The target was a multidrug transporter from Clostridia, possibly just one domain of it: MSVADNVKEADWRLFRSRLPIWQEAYMERLNREYIALLSGTGSASEKFWELEKRMREDKRRGGVVMRMSRSDMELNLLSLLSDGVISIADLDGFSEELREKLAFVLWGRGDWDHGDS

The starting binder was a 125-residue nanobody: QVQLVESGGGSVQAGGSLRLSCAASGYIDDNNALGWFRQAPGKEREGVAALDVFVGLTYYADSVKGRFTVSLDNAKNTVYLQMNSLKPEDTALYYCAAQAEWRPGGLSTGVYDYWGQGTQVTVSA

Predicted complex (target, then binder):
């Protein structure tokens, strides 16, 4: 299947340049959540095992690690949107065709952002 | 399977230069990072330099910034570490490393999956 042939080169290059920036911001947010978890209520052991569980789950998300593939770019972008790593506004600069396609898929899932845009 | 082979190590007087090479056989994904690490006797392995291959961004440990330069020769599938103004504290076993999947934080050992055997660099006073 030639899914990669449908990916515009400009979108692919932009995605690869922005992903590290998005991931750093996401992991900064995760780190703040971990600090809040450890600072909250509950026994030391409860917090320890909840943190271990959270990190185990979080380290598998596209905001932390990603198999980079041109043919998977659209699925990876959808995953980042669904996980809250990025928002539709973060897609500024990508082709209109791509932005519309992603917005349509998210609308069908009920994930559509109804903000001013 | 990825195999990484370092070369170019040796002995040099302080102030001298060396160029390390890391030849990759098998797979090098131009979407991932490549890195150089070092380990001195009795110390933990530490990040020295890393290259985000696709965007060409380079990262350096503060202790080597301005003295070391990482680069890639795509045609030869080889990454280099140019080391100038060498100091005795640069003495270490130097390792090349590569990611199987993209992760930011390229000076951290935890984000690399493939490692070479290392090449010794010794800098005499």
């Amino acid at each position: 299947m030639s899914v990669a042939d449908n990916v515009k080169e400009a979108d692919w290059r932009l995605f690869r340049s922005r992903l590290p920036i998005w991931q750093e911001a996401y992991m900064e947010r995760l780190n703040r959540e971990y600090i809040a978890l450890l600072s909250g209520t509950g026994s030391a052991s409860e917090k320890f095992w909840e943190l271990e569980k959270r990190m185990r789950e979080d380290k598998r998300r596209g905001g932390v690690v990603m198999r980079m593939s041109r043919s998977d770019m659209e699925l990876n972008l959808l995953s980042l949107l669904s996980d809250g790593v990025i928002s539709i506004a973060d897609l500024d600069g990508f082709s209109e065709e791509l932005r519309e396609k992603l917005a349509f898929v998210l609308w069908g899932r009920g994930d559509w952002d109804h903000g001013d845009s | 399977q990825v195999q990484l082979v370092e070369s170019g190590g040796g002995s040099v007087q302080a102030g001298g230069s060396l160029r390390l090479s890391c030849a990759a056989s098998g797979y090098i994904d131009d979407n991932n990072a490549l890195g150089w690490f070092r380990q001195a006797p009795g110390k933990e392995r530490e990040g020295v330099a890393a290259l985000d291959v696709f965007v060409g961004l380079t990262y350096y440990a503060d202790s080597v910034k301005g003295r070391f330069t990482v680069s890639l020769d795509n045609a030869k599938n080889t990454v280099y570490l140019q080391m100038n103004s060498l100091k005795p504290e640069d003495t270490a076993l130097y390792y090349c490393a590569a990611q199987a999947e993209w992760r930011p934080g390229g000076l951290s050992t935890g984000v690399y999956d493939y490692w070479g055997q290392g090449t010794q660099v010794t800098v005499s006073a």

The site combined helical target residues between W12 and M27 with a loop running from V64 to S69. The nanobody, numbered sequentially here, reached it through N31 in CDR1, F54 and V55 in CDR2, and E101 through P104 in CDR3. All structures and outcomes were computed, so experiments might tell a different story. Each design was built on and compared with the current lead, initially the starting binder.

With the edits N31→R and F54→M, the nanobody was predicted to bind less strongly. N31 had rested against target M68, whereas arginine found no lasting partner. At position 54, methionine kept target R16 and traded R13 for P20 and M68. Neither edit could be blamed alone, and both were dropped.

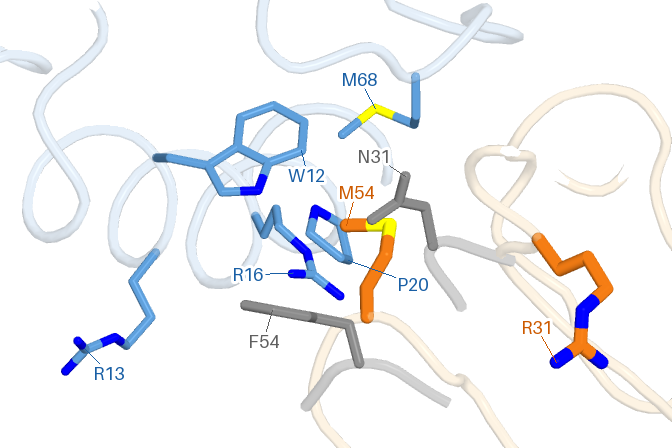
N31→R and F54→M near target W12, R13, R16, P20 and M68, with old side chains gray, new ones orange and target residues blue. Here and below, any dashes link polar atoms that lie close in one sampled model; some don't hold up in repeat predictions, and the text doesn't count them.

Under W102→M, modelled binding was worse. Tryptophan had lain against target L19, P20 and M68, hydrogen-bonded to Q23 and paired its backbone with that of M66. Methionine kept these partners, with a backbone hydrogen bond to Q23, and new contacts appeared elsewhere. The contacts therefore did not explain the decline, though a flexible chain may fill this space less well than a broad ring.

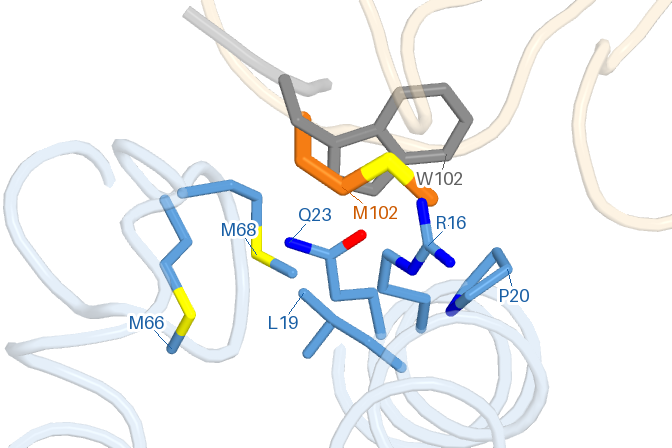
W102→M among target L19, P20, Q23, M66 and M68.

Once D52→M and P104→L were introduced, binding was expected to increase. In CDR2, D52 had only grazed target P20, and methionine made no persistent contact. Leucine kept proline's contacts with target Q23, E24 and M27 and added P20. This design could not separate the two effects, and both edits passed into the current lead.

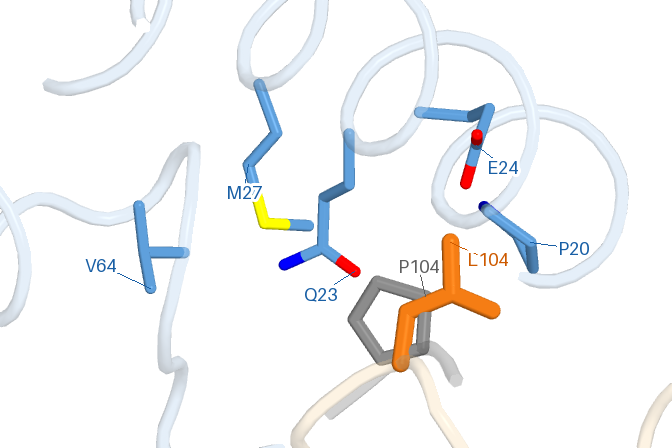
P104→L beside target P20, Q23, E24 and M27.

The reversal L104→P was expected to improve binding. Proline retained only Q23 of leucine's target partners, while binder F54 gained target P20. Touching more residues had evidently been no advantage at position 104, perhaps because proline's constrained backbone shaped CDR3 better. This design became the current lead, carrying only D52→M.

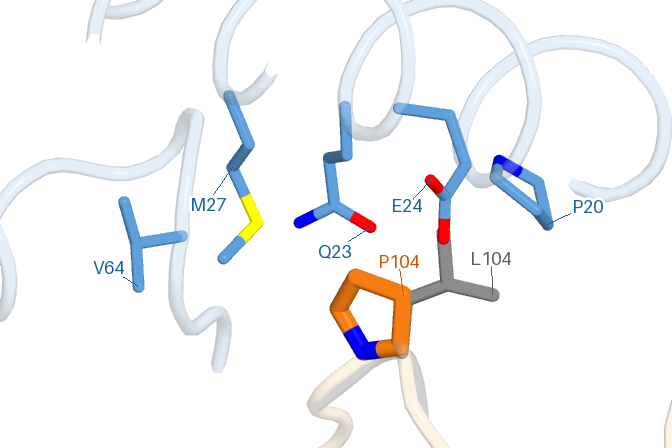
L104→P beside target P20, Q23, E24 and M27.

Against the target, F54→W made for a worse predicted binder. Phenylalanine had nestled against target R16, P20 and M68. Tryptophan added a hydrogen bond to the R16 backbone but lost P20, suggesting that the larger ring fitted less neatly.

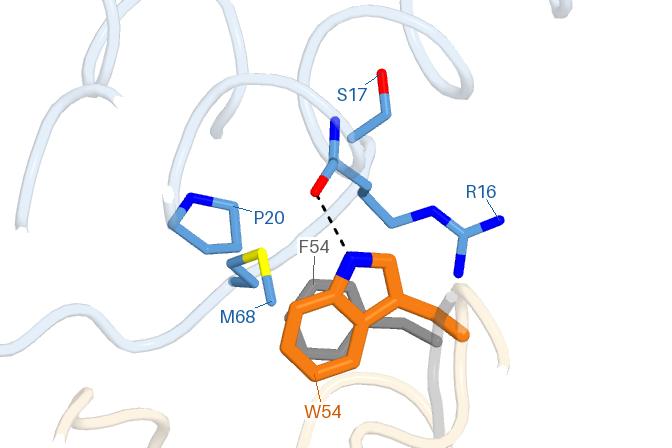
F54→W near target R16, S17, P20 and M68.

When edited by G105→P in CDR3, the nanobody was predicted to bind less tightly. Glycine had brushed target E24, while proline had no stable partner. Binder D30 gained a salt bridge to target R16, among other new contacts, but binder N31 lost a hydrogen bond to the target M68 backbone, and binder F54 left target P20 and M68. Restricting the backbone here may have shifted the whole interface.

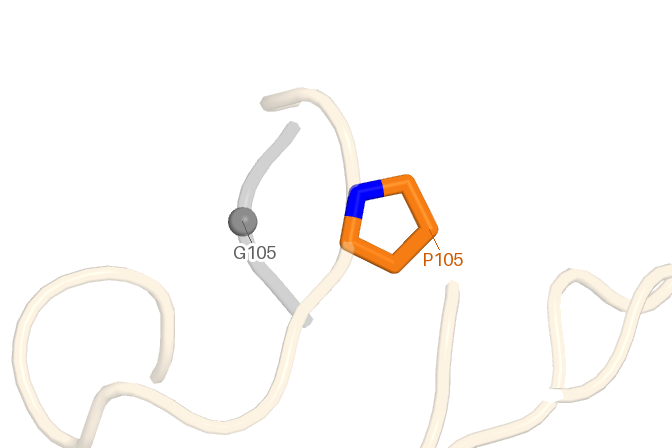
G105→P, with the old binder laid onto the new pose and no target residue near enough to draw.

Under N31→A, computed binding was far worse. In the current lead, N31 touched target W12 and M68 and hydrogen-bonded to R16 and the M68 backbone. Alanine kept only the packing against M68, so losing the polar amide probably accounted for the drop.

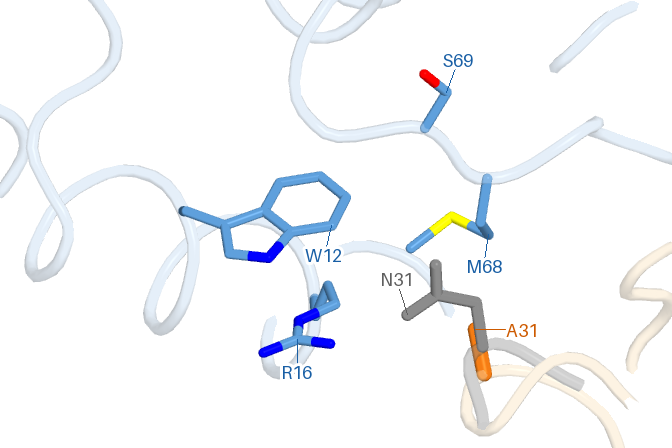
N31→A near target W12, R16, M68 and S69.

Once R103→N was made, binding was expected to fall far below that of the current lead. Both side chains met target V65. Elsewhere, binder P104 gained target M27 and binder F54 lost target M68. These modest shifts did not readily explain so large a decline.

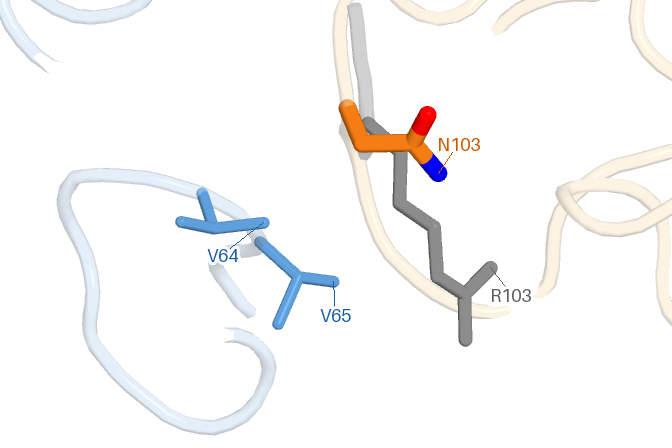
R103→N beside target V64 and V65.

N31→S was expected to weaken binding. Serine still touched target M68 but lost W12 and the hydrogen bonds, and binder F54 also slipped off M68. Polarity alone seemed insufficient, as the short hydroxyl probably could not span the partners that the amide had joined.

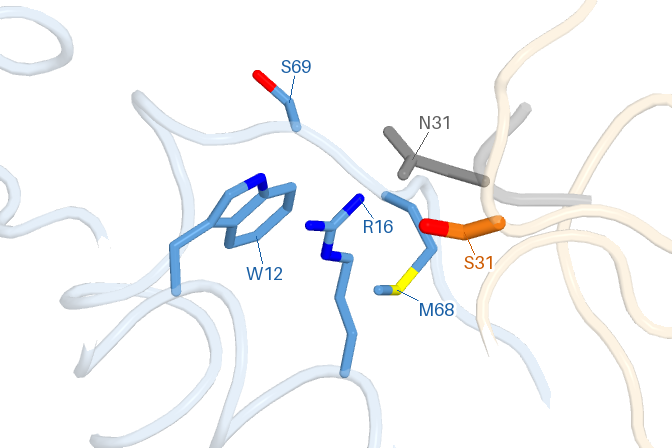
N31→S near target W12, R16, M68 and S69.

P104→R made for a far worse binder in the predictions. Proline had sat against target Q23, but the arginine design could not be placed reliably, leaving no new contacts to interpret.

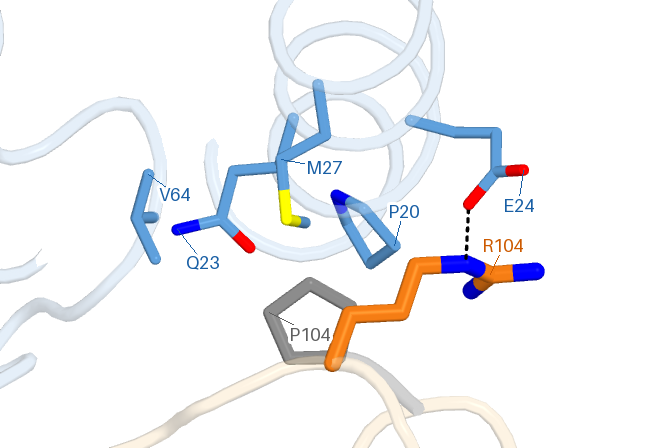
P104→R with target P20, Q23, E24 and M27.

With W102→M, now made alongside the inherited M52, the nanobody was predicted to bind far less strongly. Methionine held target P20 and the backbone bond to M66 but gave up L19, Q23 and M68. Binder N31 and F54 also lost interactions with target M68, although contacts formed around target R13 and R16. The tryptophan thus appeared to help position the other binding loops.

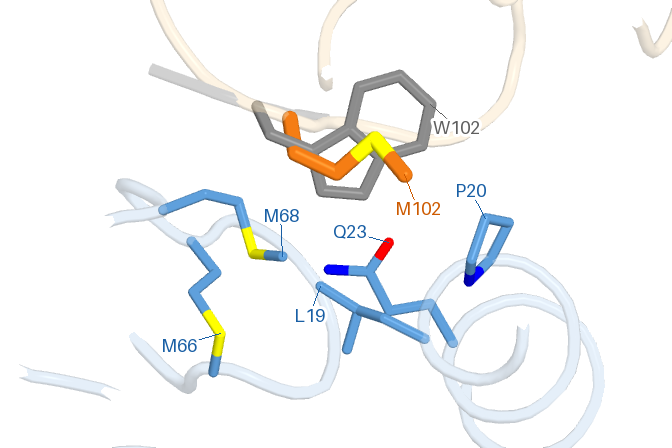
W102→M among target L19, P20, Q23, M66 and M68.

Under E101→D and P104→N together, modelled binding was much worse. E101 had leaned on target V65 and R67, and P104 on target Q23. No trustworthy pose emerged, and the loss could not be divided between the edits.

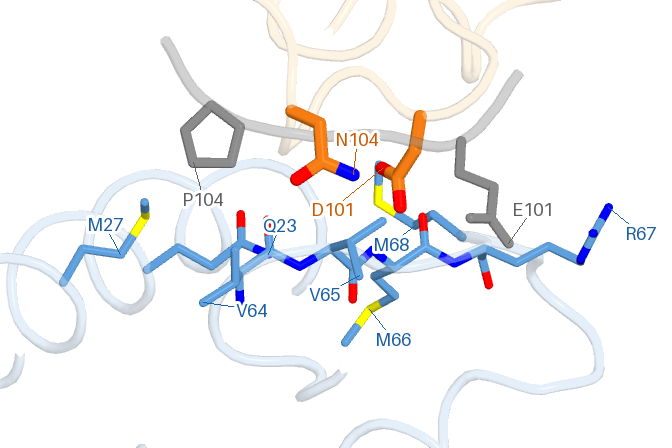
E101→D and P104→N laid onto the earlier design's pose, near target Q23, M27, V65 and R67.

Once F54→G removed the ring, binding was expected to decrease. Packing against target R16, P20 and M68 gave way to a backbone hydrogen bond with R16, which binder V55 now touched too. These gains apparently could not replace the lost nonpolar surface.

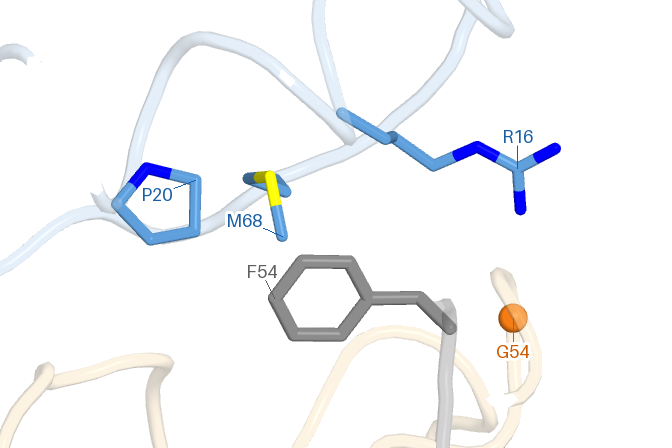
F54→G near target R16, P20 and M68.

P104→A was expected to weaken binding greatly. Where proline had pressed against target Q23, alanine merely skimmed Q23, E24, M27 and V64. Since both larger and smaller replacements had fared worse, proline's particular shape seemed to matter more than bulk.

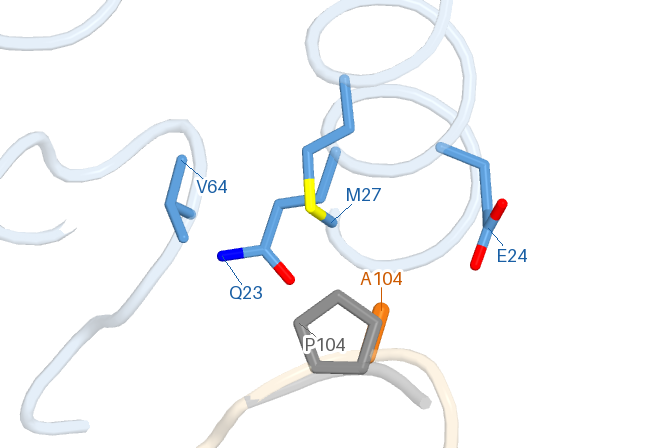
P104→A beside target Q23, E24, M27 and V64.

Against the target, M52→Y with E101→D made for a much poorer predicted binder. M52 lay against target P20 in the current lead, whereas tyrosine had no consistent contact. Aspartate, with glutamate's charge but one carbon fewer, scarcely reached target V65, M66 and R67. Either edit, or both, could have been responsible.

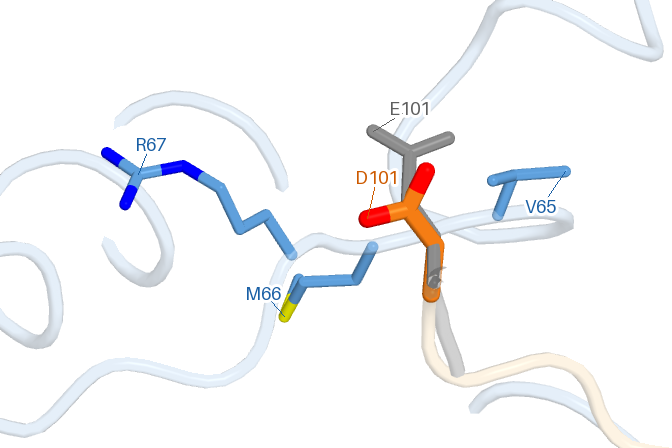
E101→D beside target V65, M66 and R67.

When edited by F54→S and P104→A, the nanobody was predicted to bind much less strongly. F54 had contacted target R16, P20 and M68, and P104 target Q23, but their replacements yielded no dependable pose. P104→A had been very costly alone, so serine's share remained unknown.

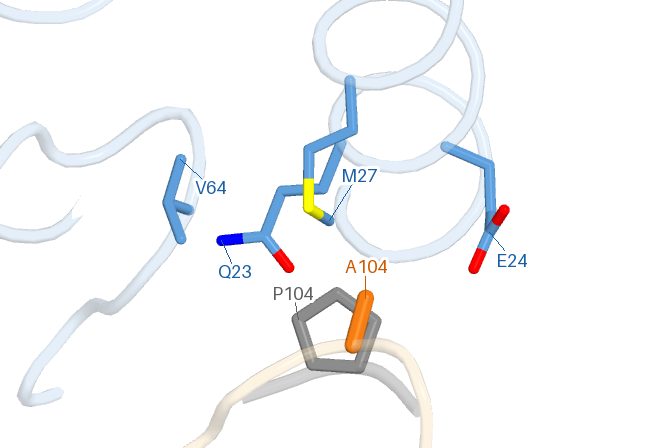
P104→A with target Q23, E24, M27 and V64.

The best design overall was the one reached by restoring P104: QVQLVESGGGSVQAGGSLRLSCAASGYIDDNNALGWFRQAPGKEREGVAALMVFVGLTYYADSVKGRFTVSLDNAKNTVYLQMNSLKPEDTALYYCAAQAEWRPGGLSTGVYDYWGQGTQVTVSA

It differed from the start only by D52→M, yet was predicted to bind far better, which isolated that edit's value. A nonpolar methionine plausibly suited the ring of target P20 better than a charged aspartate. The richer contacts of binder N31 suggested an indirect benefit as well.

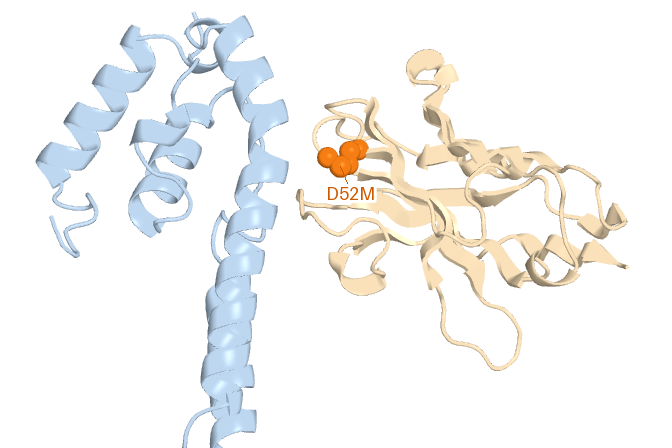
The whole final complex, with the target pale blue, the binder pale orange and the D52→M side chain as orange spheres.

For this target, the predictions favored nonpolar side chains gathered around its P20: methionine at binder position 52, phenylalanine at 54 and tryptophan at 102, with both rings also reaching target M68. They favored asparagine at binder 31 for hydrogen bonds to target R16 and M68, the long side chains of binder E101 and R103 along the target loop, and proline at binder 104 against target Q23. They disfavored aspartate at binder 52, shortening 31 or 103, enlarging or removing the ring at 54, methionine at 102, replacing the proline at 104 and introducing one at 105.